Researcher: The target is a GIY-YIG domain-containing protein from an unclassified Ascovirus, possibly just one domain of it: MTKRKYTNSVYTKNIWCLYMIRMPCGSIYTGITSNVDKRFKQHCDGTGAKCLRSKTPLVKVYSSPCVYDHKTVARIEYEIKHRRNKSFKEKLIIDQPADLFGYIYPSLAKEEVEKKLILIKEIEDQSNNNTVSDT

The starting design is this nanobody: QVQLVESGGALVQPGGSLRLSCAASGFIDSYAVMRWYRQAPGKEREWVAGMISGVKLTSYEDSVKGRFTISRDDARNTVYLQMNSLKPEDTAVYYCNVQQSGDYWGQGTQVTVSS

Predicted starting complex, target first:
Amino acid sequence: MTKRKYTNSVYTKNIWCLYMIRMPCGSIYTGITSNVDKRFKQHCDGTGAKCLRSKTPLVKVYSSPCVYDHKTVARIEYEIKHRRNKSFKEKLIIDQPADLFGYIYPSLAKEEVEKKLILIKEIEDQSNNNTVSDT
Amino acid sequence: QVQLVESGGALVQPGGSLRLSCAASGFIDSYAVMRWYRQAPGKEREWVAGMISGVKLTSYEDSVKGRFTISRDDARNTVYLQMNSLKPEDTAVYYCNVQQSGDYWGQGTQVTVSS
């Protein structure tokens, strides 16, 4: 049986997000999707993930902006599911970060900001030196 | 089903302290997330502090860490925000939020930090 291949345009679009659902037992389900409202409705209707069936009420306790490509959000999902404990997930739920990537990978996000600031300073220094040279 | 009423907002001098209260009417379940938000004039509402009822976990926005403490009195069904070492930039309307099956908000209480 041949699996259906997704087109690269779907996976490369910046339309994906990560969400979290609280079950009545207190457990947290983590998922990714391009449409949180539709996916959450599927979970509530019993046509979503098997582990969520008959576990009403479900509460959507976090939803990131839908701004990631599939590769990026899948990396974040893997990190949360396999490299972070429940206490981290609970803190994330409290914090409600708008920048999920920066919340999960603060060092990488900080490096990119620092690189931009260094570049801006270099451009400003080059411009000022040219002005002084003309004098 | 849950109604929230904030109180305790006042005018205080820099360096002063205030305790905000958020009295809840109705049931707050074990996994409810209780948060304080604030909104200064002309700015977007921002998260300040939060806790999860039955997990005894708290978290704070960086600018208030060490100065603000969120807590709960289960017997009084009330959430508190103890604010110490207040600064002019803490001036805002403070809102209580409880998230469980529903998402509930208070009407806010004004905190003003000024000489």

How does it sit?

Modeller: All structures and binding outcomes here are computational estimates, and none has been measured. Numbering is sequential along each chain, not by an antibody scheme.

The nanobody gathers around Ile94 on a target helix, touching it with Val33 of CDR1, framework Trp47, and Ile52, Leu57 and Ser59 of CDR2. Binder Ser59 also hydrogen-bonds to target Lys91 and Asp95, and binder Arg35 to the backbone of target Ile93 and Ile94. To one side, Tyr31 of CDR1 rests against target Arg22, Cys25 and Gly26.

Researcher: What happens with lysine in place of Arg35 in CDR1 and proline in place of Ser59 in CDR2?

Modeller: Predicted affinity is far lower, and the variant has no reliable pose. Lysine keeps the charge but offers fewer hydrogen-bond donors to the target backbone. Proline lacks the hydroxyl that suits target Lys91 and Asp95, and it constrains the binder's backbone. Either could be responsible, and neither is kept.

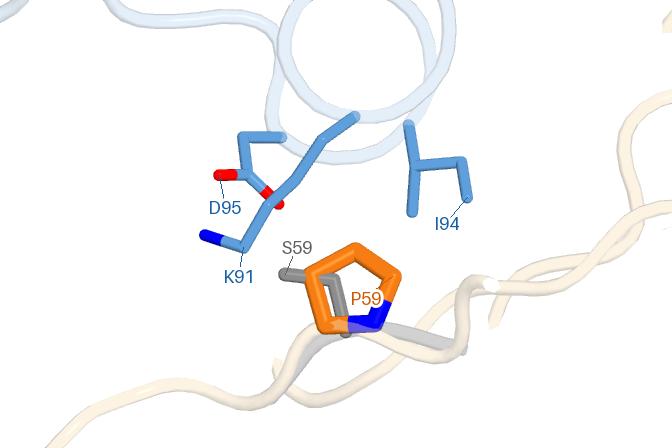
Proline in place of Ser59, laid onto the parent's pose near target Lys91, Ile94 and Asp95, with the old side chain gray, the new one orange and target residues blue. Here and below, any dashes link polar atoms that lie close in one sampled model; the text counts only contacts that most of the models share.

Researcher: And valine in place of both Thr58 in CDR2 and Ser101 in CDR3?

Modeller: That is a better predicted binder. Serine at 101 only grazes target Pro57 and Val59, whereas valine settles against Pro57, a plausible nonpolar match. Binder position 58 has no lasting target contact with either residue. The trial cannot divide the credit, and both edits enter the parent sequence, the best design so far.

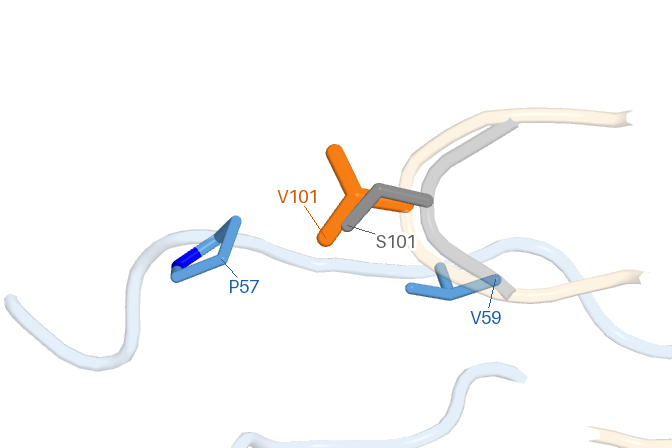
Valine in place of Ser101, with target Pro57 and Val59.

Researcher: What about arginine in place of Leu57 in CDR2?

Modeller: It is predicted to destabilize the complex severely, so the parent sequence stands. Leucine lies against target Glu90, Lys91 and Ile94, while the arginine variant cannot be placed with confidence. Pairing with Glu90 might look attractive, but arginine may be too long here, and it would bring a positive charge near Lys91.

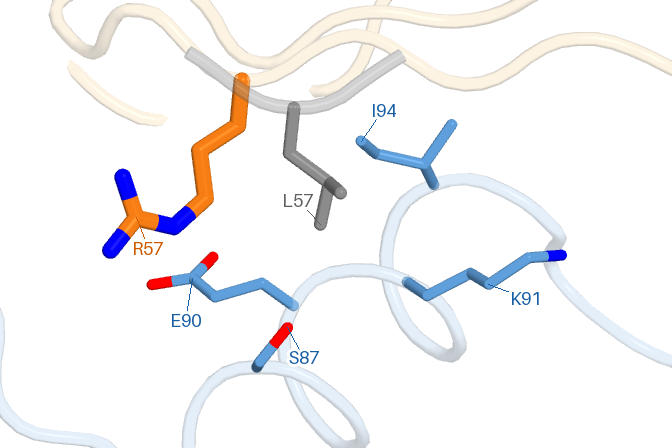
Arginine in place of Leu57, with target Ser87, Glu90, Lys91 and Ile94.

Researcher: Suppose we take arginine in place of Tyr31 in CDR1, with valine in place of Leu57.

Modeller: The result is a much poorer predicted binder with an uncertain pose, and both edits are dropped. In the parent, Tyr31 covers target Arg22, Cys25 and Gly26 and hydrogen-bonds to the Cys25 backbone. Arginine would trade that ring for a like charge beside Arg22. The shorter valine may also fail to reach the helix as leucine does.

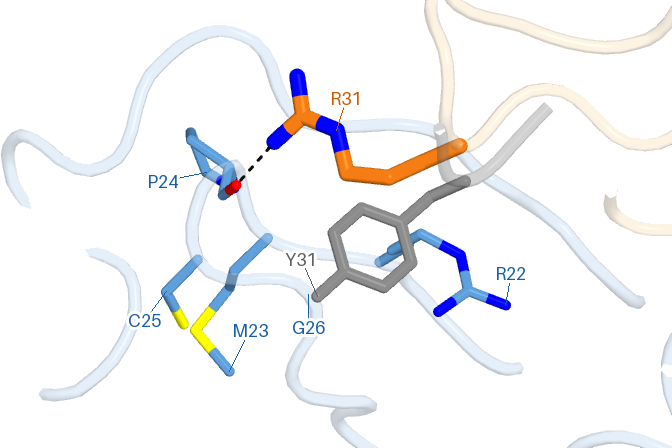
Arginine in place of Tyr31, with target Arg22, Cys25 and Gly26.

Researcher: How does tyrosine in place of Ser59 fare, together with alanine in place of Val101?

Modeller: Predicted affinity falls sharply, and no dependable pose emerges. A large ring may not fit where serine sits against target Lys91, Ile94 and Asp95, even though it carries a hydroxyl. Alanine meanwhile offers less surface to target Pro57. The effects cannot be separated, and the parent sequence is unchanged.

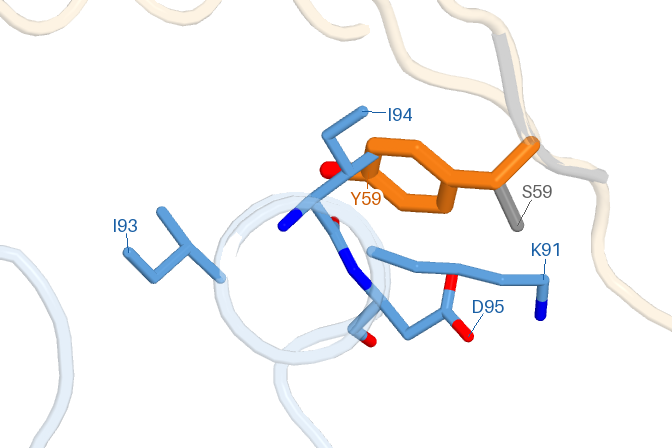
Tyrosine in place of Ser59, laid onto the parent's pose near target Lys91, Ile94 and Asp95.

Researcher: What does proline in place of Val55 in CDR2 do?

Modeller: Predicted affinity is about the same. Both residues lean on target Glu90, so a compact nonpolar side chain seems sufficient, and the loop appears to accept proline's rigidity. With no clear gain, valine stays.

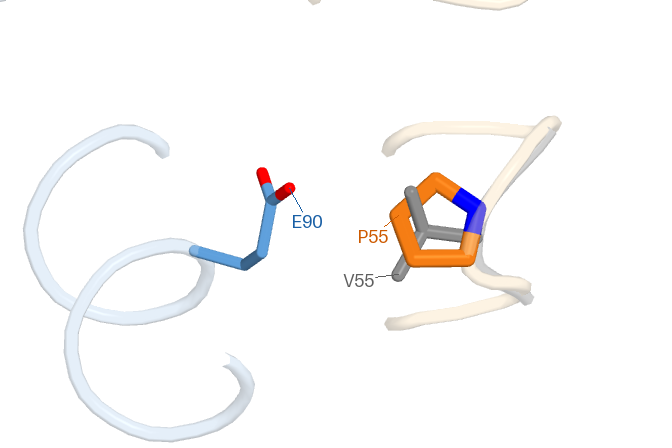
Proline in place of Val55, with target Glu90.

Researcher: Take tyrosine in place of Gly50 and arginine in place of Ser59, both in CDR2.

Modeller: The pair is predicted to destabilize the complex greatly, and is discarded. Gly50 just brushes target Ile94, and Ser59 bonds closely to the same helix. With the variant's pose unresolved I can only infer a cause, but both edits add considerable bulk where there may be little room.

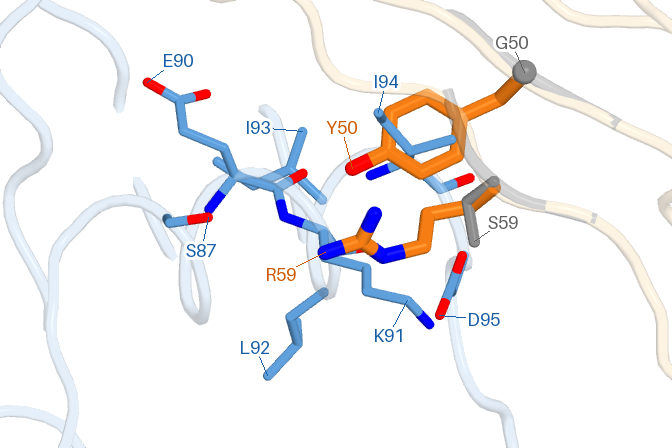
Tyrosine in place of Gly50 and arginine in place of Ser59, laid onto the parent's pose near target Lys91, Ile94 and Asp95.

Researcher: And phenylalanine in place of Leu57?

Modeller: It is a far poorer predicted binder, so leucine remains. Leucine's contacts with target Glu90, Lys91 and Ile94 give way to an undefined pose. Being hydrophobic is apparently not enough, and a broad, rigid ring may fit badly among those side chains.

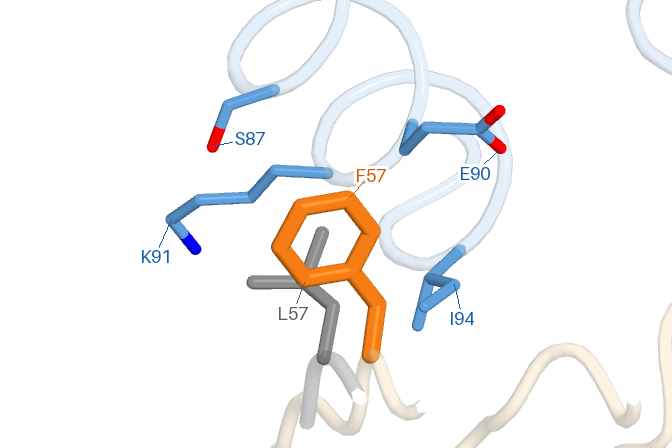
Phenylalanine in place of Leu57, with target Ser87, Glu90, Lys91 and Ile94.

Researcher: What comes of tyrosine in place of Arg35, plus glycine in place of Met51 in CDR2?

Modeller: Predicted affinity is much lower, with no convincing placement, and neither edit is retained. Tyrosine is unlikely to reproduce arginine's bonds to the backbone of target Ile93 and Ile94, or its fit against Gln96. Met51 hardly meets Ile94, but glycine could loosen the nanobody's own structure, so the loss cannot be pinned on position 35.

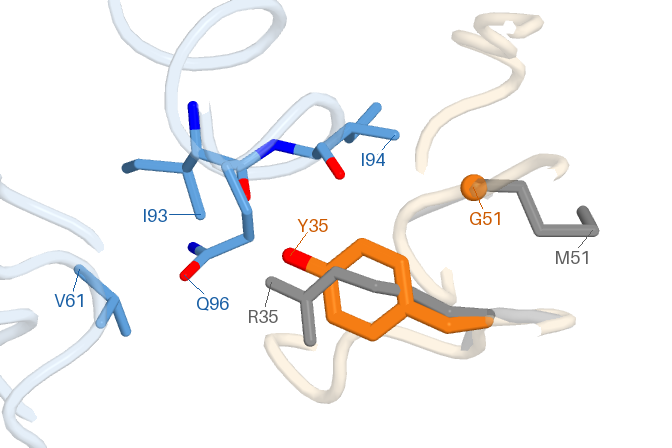
Tyrosine in place of Arg35 and glycine in place of Met51, laid onto the parent's pose near target Ile93, Ile94 and Gln96.

Researcher: Consider phenylalanine in place of Ile52 in CDR2 and methionine in place of Gln99 in CDR3.

Modeller: Together they make a much poorer predicted binder whose position is unclear, so the parent sequence holds. Ile52 fits against target Glu90 and Ile94, where a ring might crowd. Gln99 hydrogen-bonds to the backbone of target Lys60, and methionine has no amide for that job. Either loss could matter.

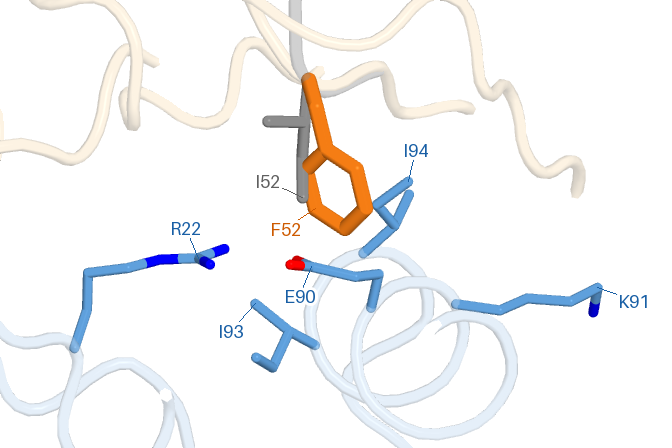
Phenylalanine in place of Ile52, laid onto the parent's pose near target Glu90 and Ile94.

Researcher: How about glutamine in place of Leu57?

Modeller: This edit is predicted to stabilize the complex, and it joins the parent sequence. Glutamine keeps leucine's contacts with target Glu90, Lys91 and Ile94 and adds a hydrogen bond to Ser87. Set beside arginine and phenylalanine, that suggests the site suits an uncharged, flexible side chain of moderate length, with a polar tip as a bonus.

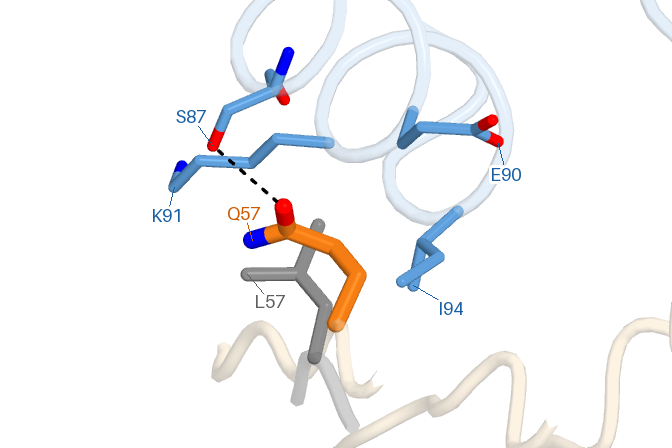
Glutamine in place of Leu57, with target Ser87, Glu90, Lys91 and Ile94.

Researcher: What of phenylalanine in place of Tyr31, with leucine in place of Ser59?

Modeller: Predicted affinity drops steeply, the pose becomes unreliable, and the pair is set aside. Each edit removes a hydroxyl from a residue that makes a hydrogen bond in the parent: Tyr31 to the backbone of target Cys25, and Ser59 to target Asp95. Leucine also adds bulk beside the helix. Which matters more remains open.

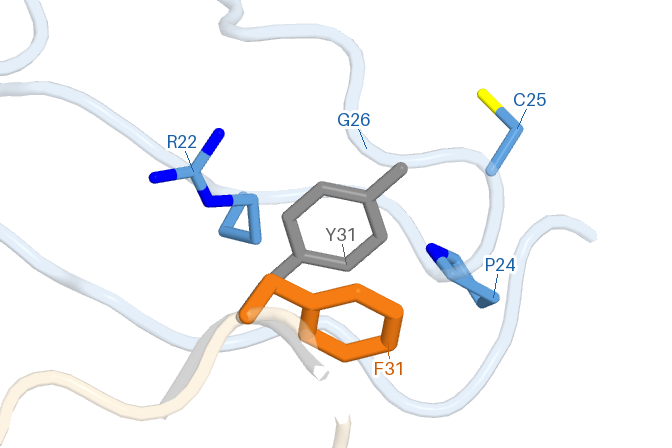
Phenylalanine in place of Tyr31, laid onto the parent's pose near target Arg22, Cys25 and Gly26.

Researcher: And leucine in place of Met51 with alanine in place of Gly54, both in CDR2?

Modeller: Predicted affinity is higher, and both are carried forward. The contacts do not explain it. Binder position 51 still only skims target Ile94, position 54 still has no steady partner, and Tyr31 even loses its bond to the target Cys25 backbone. The edits might steady the loop, but that is conjecture.

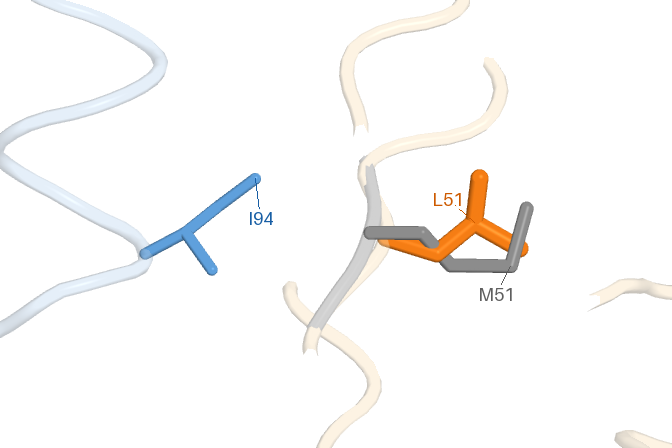
Leucine in place of Met51, with target Ile94.

Researcher: What happens with tyrosine in place of Gln100 in CDR3?

Modeller: It is a poorer predicted binder, so glutamine stays. Tyrosine presses against target Val59, which glutamine scarcely reaches, but binder Ile52 loses its contact with target Glu90. The ring may shift the nanobody, gaining contact at the edge at the expense of the helix.

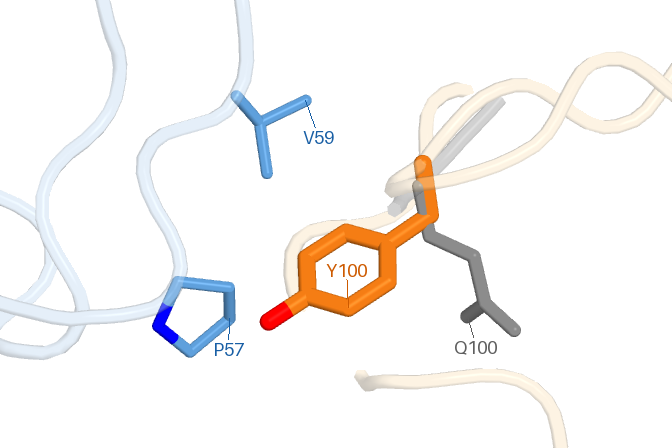
Tyrosine in place of Gln100, with target Pro57 and Val59.

Researcher: And isoleucine in place of Gly50?

Modeller: That is predicted to destabilize the complex strongly, and it is not kept. Glycine's faint contact with target Ile94 might suggest a gap to fill, yet isoleucine alone leaves no credible pose. As may be true for tyrosine there, the position probably lacks room for a bulky side chain.

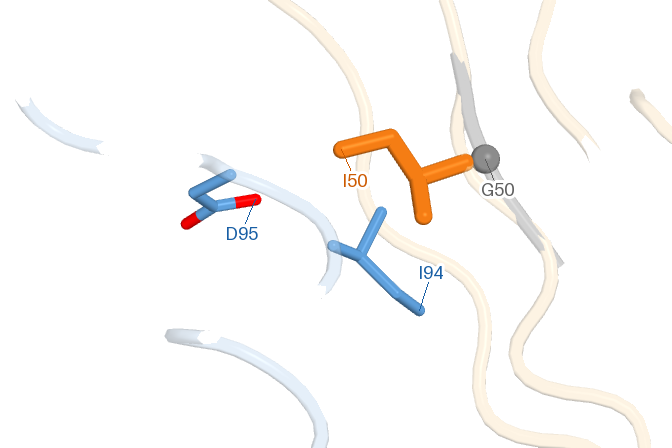
Isoleucine in place of Gly50, laid onto the parent's pose near target Ile94 and Asp95.

Researcher: Which design comes out best overall?

Modeller: The best is this sequence: QVQLVESGGALVQPGGSLRLSCAASGFIDSYAVMRWYRQAPGKEREWVAGLISAVKQVSYEDSVKGRFTISRDDARNTVYLQMNSLKPEDTAVYYCNVQQVGDYWGQGTQVTVSS

It has leucine in place of Met51, alanine in place of Gly54, glutamine in place of Leu57, and valine in place of both Thr58 and Ser101. It is a far better predicted binder than the start, with a confidently modelled interface.

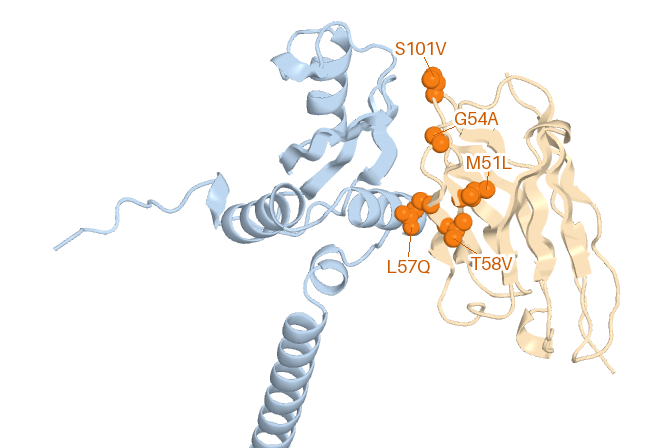
The whole final complex, with the target pale blue, the binder pale orange and the side chains that differ from the start as orange spheres.

Researcher: So what does this target want from a binder?

Modeller: The predictions favor a close fit around target Ile94, with nonpolar side chains at binder Val33, Trp47 and Ile52, and valine or proline at 55 against target Glu90. Polar groups complete the fit: binder Arg35 to the backbone of target Ile93 and Ile94, the small Ser59 to target Lys91 and Asp95, and Gln57 to target Ser87. At the edges, they favor binder Tyr31 against target Arg22 and Gly26, Gln99 bonded to the target Lys60 backbone, and Val101 against target Pro57.

They disfavor bulk at binder position 50, arginine or phenylalanine at 57, and tyrosine at 100. Every variant that alters binder Tyr31, Arg35, Ile52, Ser59 or Gln99 also fares badly, but always with a second edit, so keeping those residues is prudent rather than individually established.